Researcher: The surface our nanobody covers is mostly helical, with a loop alongside, on a glutaredoxin family protein from Teredinibacter.

The target sequence is: MTASNQPFDHLTLYHSPTCGYCMRVYRALDTMQIKIGGANVASDYDARQLLRSQGGKTQVPALRIEHGNGKVQWMYESLDIINYLKTFKKSIAQ

The starting nanobody is: DVQLVESGGGLVQPGGSLRLSCAASESILSIFAMAWYRQGPGEQRELVAVIFSDGDTFYADSVKGRFTISRDNAKNMVYLLMSNLRPEDTAVYYCNRDDSRPWGQGTQVTVSS

Co-folded model of the target and the binder:
């Protein structure tokens, strides 16, 4: 069933091609069979500017979480991001 | 805010075993992932093992099958059981919640030939 992909459309992973910590997150996503949007800050100027201006850090990986009320949350650490994704997937699988 | 204190390091012969402990000042293990890192002489700090809030674990390839991360949430403790130690495992070992938070003093593990 493909319904699981819709619950993740509020999430965007900001990343770059040479980022080892970003690879850690992508491997975890693959293992969990989660597909989320990606923003490559090395090649996408708008993504890089958004990360700097709204996230407050230029560090990747960064997870942008869009809440239903229009609020945006930024989460920066690869282990925190993976932990969040694991927990969120379990909460919607119930 | 949360303080993490590493202990249990020491001098051990190749092939030996050692258990490291990480004491957290607050009840955080059911909320956050916890990890062990290590830094050898002149090297960058590297991730060794992770235990996630749901209990799942991850290991670096270099230690897989030899090291076991575990936790006791009631005691706010994270452990690293290191077996079949090699000279290249010599490092200062750190526990931390994530990659960029302040690091503690660590605990020295020395595997002597």
């Amino acid at each position: 069933m493909t319904a699981s992909n819709q619950p993740f459309d509020h999430l965007t992973l900001y990343h770059s091609p040479t980022c080892g910590y970003c690879m850690r997150v992508y491997r975890a996503l693959d293992t969990m069979q989660i597909k989320i949007g990606g923003a490559n800050v090395a090649s996408d100027y708008d993504a890089r500017q958004l990360l700097r201006s709204q996230g407050g850090k230029t560090q990747v990986p960064a997870l942008r979480i869009e809440h239903g009320n229009g609020k945006v949350q930024w989460m920066y650490e690869s282990l925190d991001i993976i932990n969040y994704l694991k927990t969120f997937k379990k909460s919607i699988a119930q | 805010d949360v303080q993490l204190v590493e202990s249990g390091g020491g001098l051990v012969q190749p092939g030996g075993s050692l258990r490291l402990s990480c004491a957290a000042s607050e009840s955080i293990l059911s909320i956050f992932a916890m990890a062990w890192y290590r830094q050898g002489p002149g090297e960058q700090r590297e991730l060794v093992a992770v235990i996630f809030s749901d209990g799942d674990t991850f290991y670096a390839d270099s230690v897989k099958g030899r090291f076991t991360i575990s936790r006791d949430n009631a005691k706010n403790m994270v452990y690293l059981l290191m077996s079949n130690l090699r000279p290249e495992d010599t490092a200062v070992y750190y526990c931390n919640r994530d990659d960029s938070r302040p690091w503690g003093q660590g605990t020295q593990v020395t595997v002597s030939s």

How do they meet?

Modeller: Every structure and binding outcome here is computed, not measured. The binder's CDR1 and CDR2 loops meet a target helix around Asn83 and Lys86. CDR3 faces a mixed patch, where the target's acidic Glu77 and Asp80 lie near its Tyr21 and Arg24.

Researcher: Each round builds on the best design so far, the current lead. What do D98N and S100D do to the starting design?

Modeller: Predicted binding is reduced. In CDR3, Asp98 sits near the like charges of target Glu77 and Asp80, and Ser100 hydrogen-bonds to Glu77. The pair removes one acid but adds another, perhaps just relocating the repulsion. The variant has no reliable placement to confirm that.

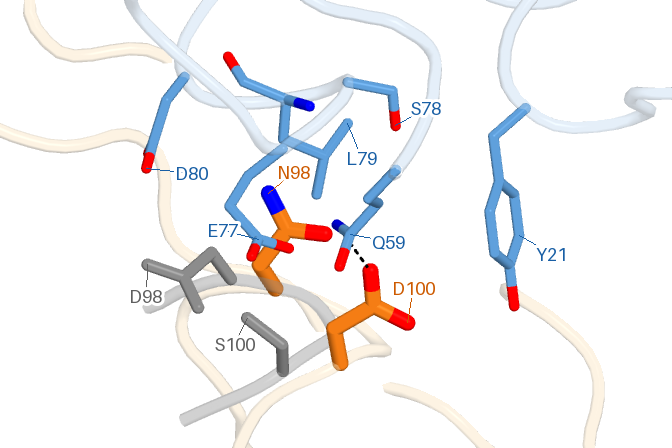
D98N and S100D near target Glu77 and Asp80, with old side chains gray, new ones orange and target residues blue. Only one of the repeated predictions is pictured each time, with dashes for its possible hydrogen bonds; only those that persist from model to model count as bonds in the text.

Researcher: What about D56Q in CDR2?

Modeller: It is predicted to be harmful. Binder Asp56 forms a salt bridge with target Lys86. The new contacts are uncertain, but neutral glutamine cannot supply that charge pairing.

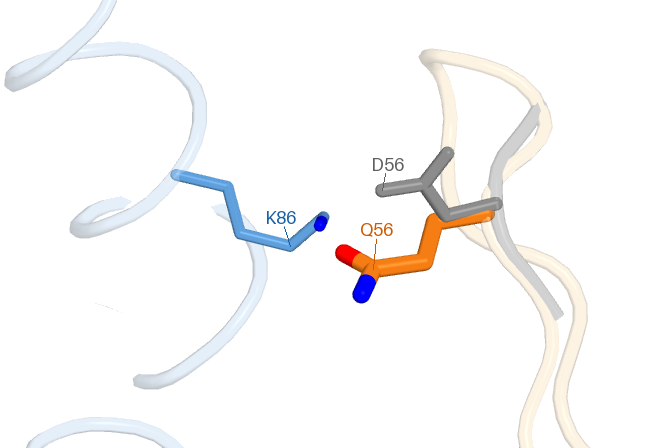
D56Q overlaid on the earlier pose, beside target Lys86.

Researcher: And S53I, in the same loop?

Modeller: Computed binding goes down. Binder Ser53 hydrogen-bonds to target Asn83 through both backbone and side chain. Isoleucine is bulkier and has no hydroxyl, which may be why no dependable pose emerges.

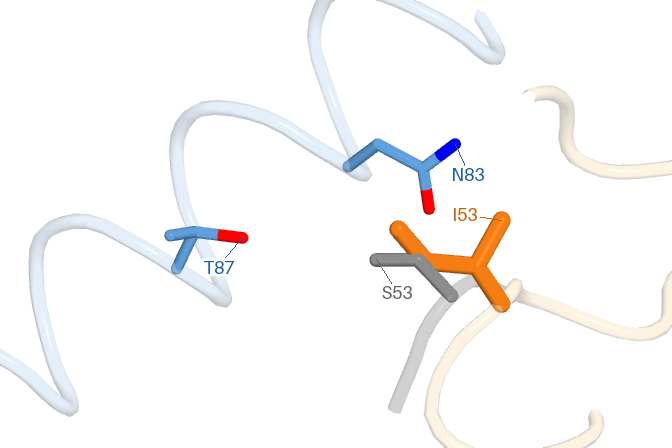
S53I with target Asn83 and Thr87.

Researcher: How do F32M and D54E fare together?

Modeller: The variant is less likely to bind, by the model. Phe32 in CDR1 only grazes target Asp80 and Asn83, while Asp54 in CDR2 forms salt bridges with target Lys86 and Lys90. The new arrangement is unresolved, and neither mutation can be blamed individually.

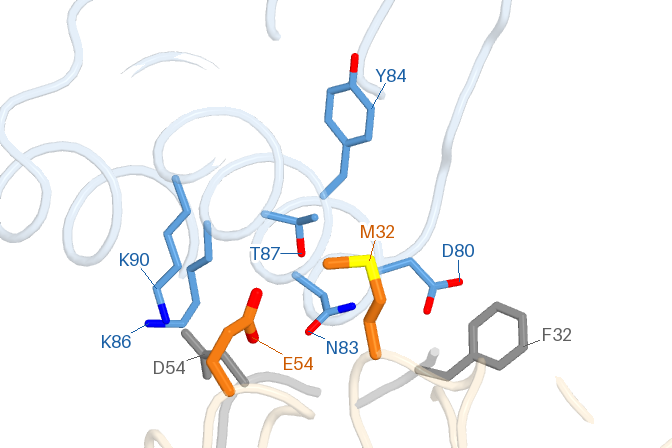
F32M and D54E overlaid on the earlier pose, near target Asp80, Asn83, Lys86 and Lys90.

Researcher: What happens with I31H and R97Y?

Modeller: The modelled interface deteriorates. Binder Ile31 bonds to target Asn83 through its backbone, which histidine could also do. Binder Arg97 pairs with target Asp80, and tyrosine lacks the necessary charge. That is a plausible cost, though the variant cannot be placed with confidence.

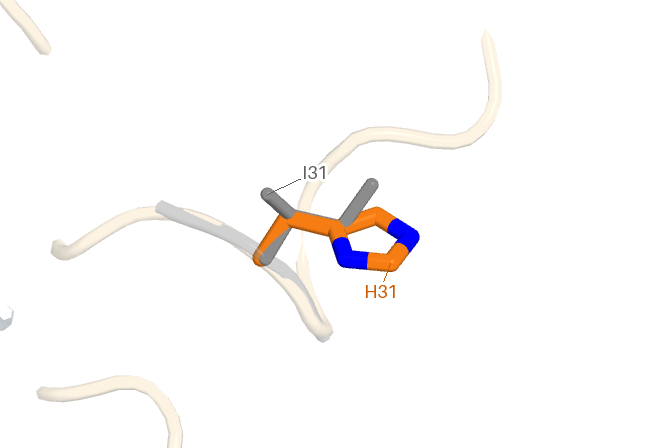
I31H overlaid on the earlier pose, with no target residue close enough to draw.

Researcher: And A33M with D99N?

Modeller: Together they are predicted to be harmful. The binder's small Ala33 rests against target Asn83. Its Asp99 touches target Tyr21, pairs with Arg24 and hydrogen-bonds to Ser78. With no clear new pose, crowding by methionine and loss of the salt bridge are both possible causes.

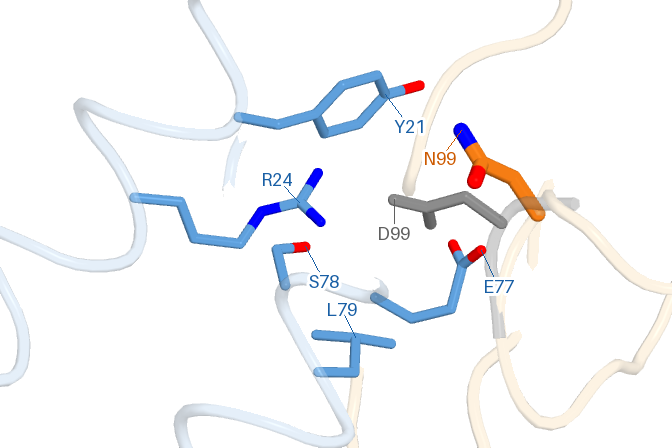
D99N overlaid on the earlier pose, near target Tyr21, Arg24 and Ser78.

Researcher: What of F32Y and D98V?

Modeller: Predicted binding is reduced. Binder position 32, at the fringe of the interface, gains a hydroxyl, while valine removes a negative charge near target Glu77 and Asp80. The old contacts do not explain the loss, and the new ones are uncertain.

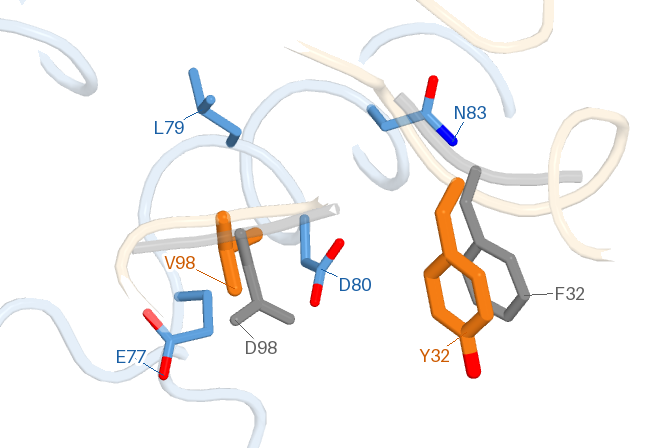
F32Y and D98V with target Glu77, Leu79, Asp80 and Asn83.

Researcher: What does R97M do alone?

Modeller: Computed binding goes down. Methionine is long and flexible like arginine, but cannot form its salt bridge to target Asp80. No convincing pose results, suggesting that the charge matters here.

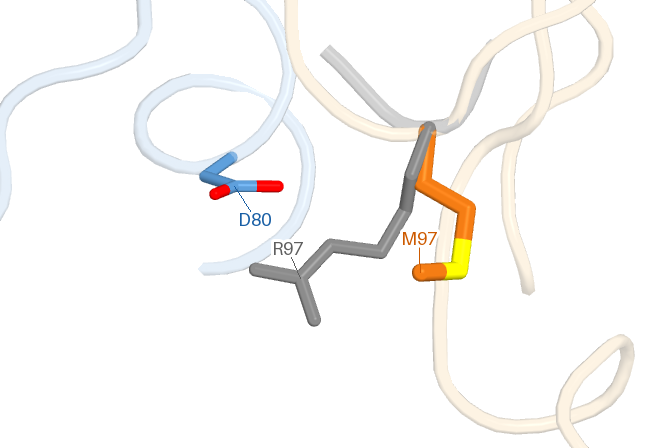
R97M overlaid on the earlier pose, beside target Asp80.

Researcher: How about F52Y with S100R?

Modeller: Predicted binding is greatly improved, and this becomes the current lead. Binder Tyr52 lies against target Ile82, Asn83 and Lys86, as phenylalanine does. Binder Arg100 replaces serine's hydrogen bond to target Glu77 with a salt bridge, reaches Tyr21 and Gln59, and bonds to the backbone of Val60.

Nearby, binder Asp98 gains a hydrogen bond to the backbone of target Leu79, and binder Arg101 pairs with target Asp80. Binder Asp99 loses its bond to target Ser78 but escapes the like charge of Glu77. The contacts point to arginine's reach and charge, although the two mutations are not separated.

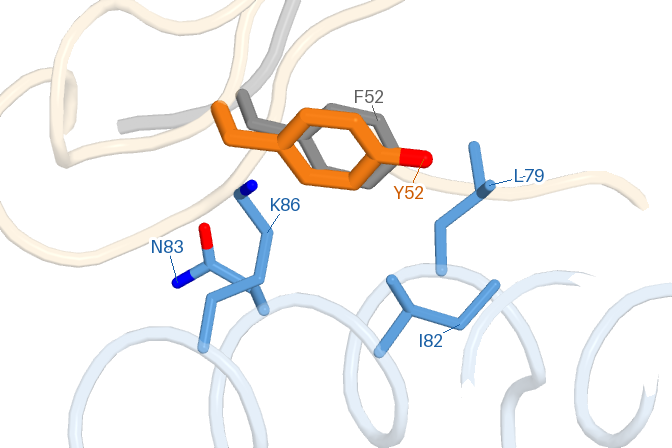
F52Y with target Leu79, Ile82, Asn83 and Lys86.

Researcher: On that lead, what does D54E do by itself?

Modeller: It is predicted to be helpful, and is carried forward. Binder Glu54 keeps contact with target Lys90 but loses aspartate's salt bridges to Lys86 and Lys90, so the contacts do not explain the gain. The same mutation loses when paired with F32M on the starting design, so a losing pair need not condemn both members.

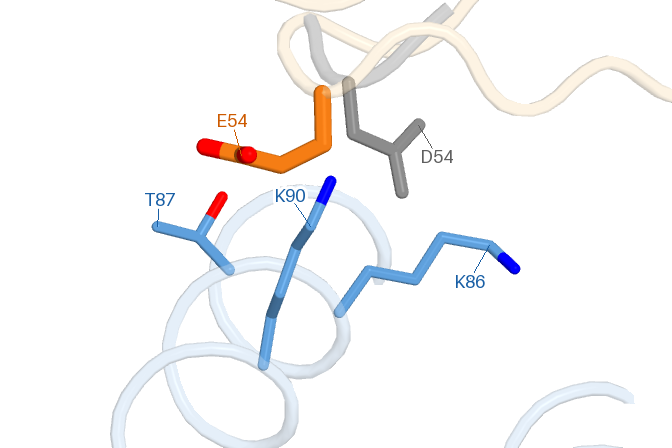
D54E with target Lys86, Thr87 and Lys90.

Researcher: What follows from S53Q and E54Y?

Modeller: The modelled interface deteriorates sharply. The binder gives up the short hydroxyl side chain bonded to target Asn83 and the acid beside target Lys90. The larger replacements may not fit, though their positions are uncertain.

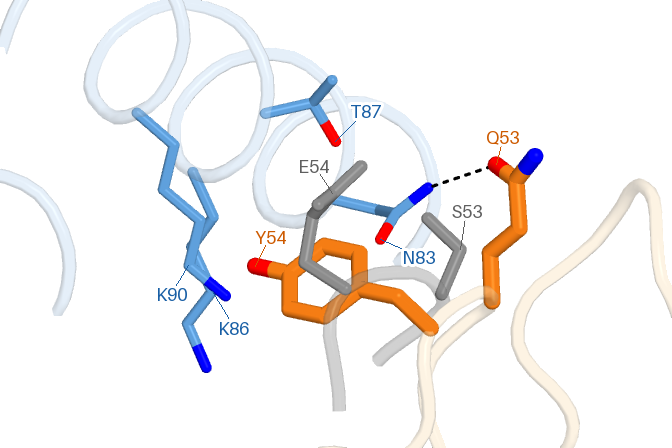
S53Q and E54Y with target Asn83, Lys86 and Lys90.

Researcher: And Y52F with D56W?

Modeller: Computed binding goes down steeply. Binder position 52 returns to a ring that makes the same contacts in the starting design, while bulky tryptophan removes the salt bridge to target Lys86. There is no trustworthy pose, but D56Q also points to that lost charge as a cause.

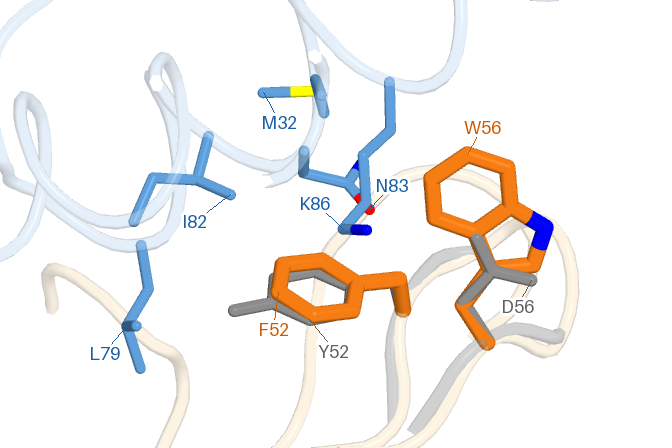
Y52F and D56W overlaid on the earlier pose, near target Ile82, Asn83 and Lys86.

Researcher: What about A33P and Y52R?

Modeller: By the model, that variant is far less likely to bind. Both original binder residues touch target Asn83. Proline may distort CDR1, and arginine replaces a flat ring with a positive charge near target Lys86. Without a settled pose, both explanations are conjecture.

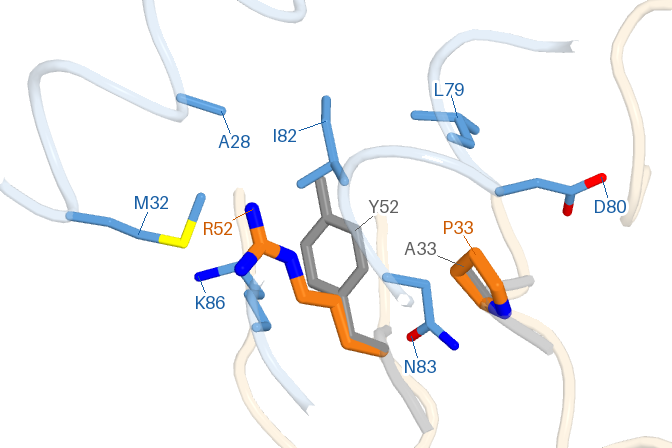
A33P and Y52R overlaid on the earlier pose, near target Ile82, Asn83 and Lys86.

Researcher: How do M34L and R101Y fare?

Modeller: The modelled interface improves, and both join the current lead. Binder position 34 makes no lasting target contact with either side chain. Binder Tyr101 trades arginine's salt bridge to target Asp80 for a hydrogen bond, and lies against both Asp80 and Glu77.

Binder Asp98 gains a salt bridge to target Arg24 and a hydrogen bond to Ser78, while losing its backbone bond and like-charge contact with Asp80. CDR3 may be better seated, but Leu34 could also contribute from within the binder.

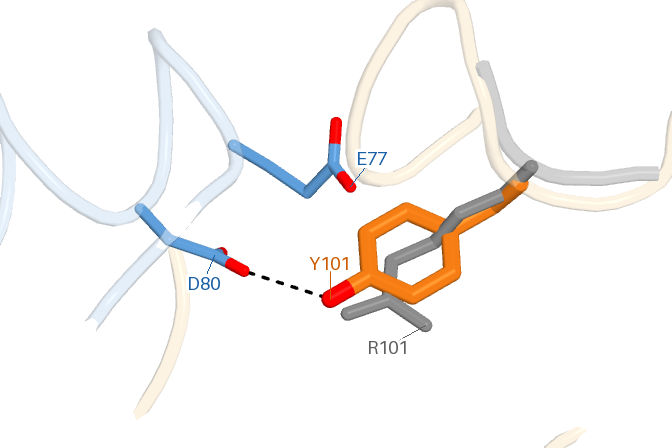
R101Y with target Glu77 and Asp80.

Researcher: What do F32R and D56E do?

Modeller: They are predicted to be very harmful. Arginine puts a charge where binder Phe32 only brushes the target. Glutamate keeps the charge of binder Asp56, but its length may spoil the pairing with target Lys86. The pose is too uncertain to tell which matters.

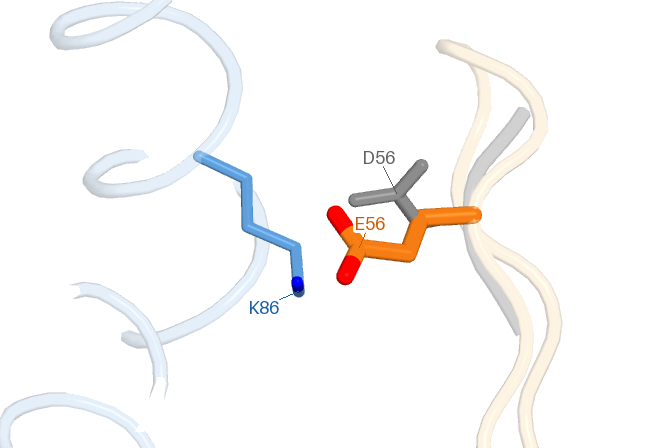
D56E overlaid on the earlier pose, beside target Lys86.

Researcher: And E54D with R100S?

Modeller: Predicted binding is greatly reduced. Binder Glu54, which in the current lead rests against target Lys86, becomes an aspartate that forms a salt bridge there. Binder Arg100 touches target Tyr21, bonds to the Tyr76 backbone and pairs with Glu77, whereas serine offers only a hydrogen bond to Glu77. Binder Asp98 also loses target Ser78, and binder Tyr101 loses target Glu77. Arginine may therefore brace CDR3, though both reversions could contribute.

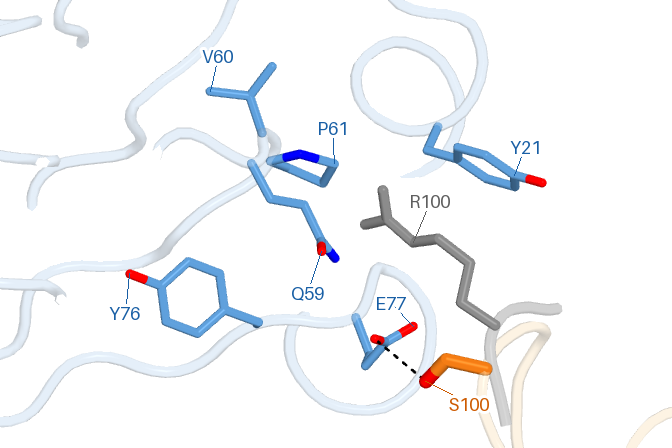
R100S with target Tyr21, Tyr76 and Glu77.

Researcher: What happens with E54Y and R100G?

Modeller: Computed binding goes down sharply. The binder adopts a different pose, with its Tyr54 against target His15, Gly37 and Gly38, and its Gly100 scarcely reaching target Arg27. Removing the side chains that meet target Lys86 and Glu77 probably loosens both loops from the original site.

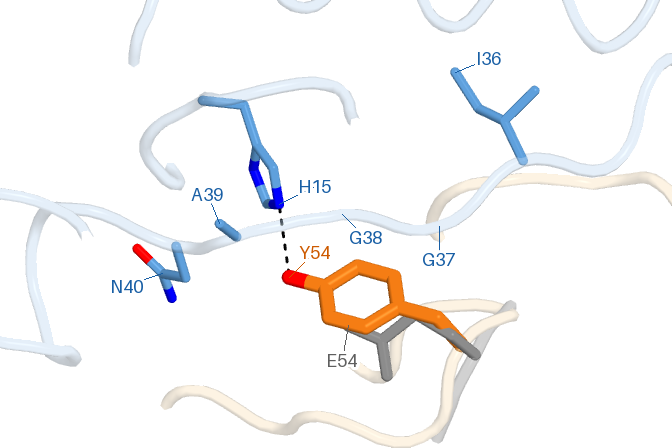
E54Y near target His15, Gly37 and Gly38, with the old binder overlaid on the new pose.

Researcher: Which design is best overall?

Modeller: The one carrying M34L, F52Y, D54E, S100R and R101Y. Its predicted binding is greatly improved over the start, and its interface is modelled with confidence.

Its sequence is: DVQLVESGGGLVQPGGSLRLSCAASESILSIFALAWYRQGPGEQRELVAVIYSEGDTFYADSVKGRFTISRDNAKNMVYLLMSNLRPEDTAVYYCNRDDRYPWGQGTQVTVSS

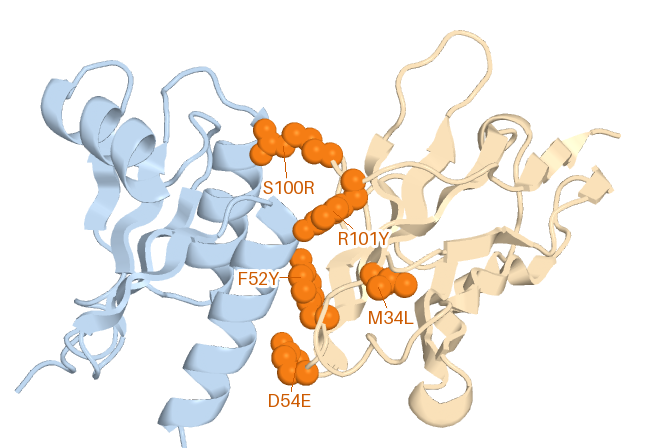
The final complex, with the target pale blue, the binder pale orange and side chains that differ from the start as orange spheres.

Researcher: What does this target want from a binder?

Modeller: Along the target helix, the predictions favor small binder residues at Ala33 and Ser53 beside target Asn83, and an aromatic ring at binder position 52. Near target Lys86 they favor the binder's acidic Asp56, with glutamate preferred to aspartate at 54.

In CDR3, they favor Arg97 and Arg100 opposite target Asp80 and Glu77 respectively, with binder Tyr101 lying across both acids. Binder Asp98 and Asp99 complement target Arg24.

They argue against neutralizing binder position 56 or 97, adding bulk at 53, or shortening 100. Single mutations support the preferences at 53, 54, 56 and 97, while the rest depend on paired mutations and modelled contacts.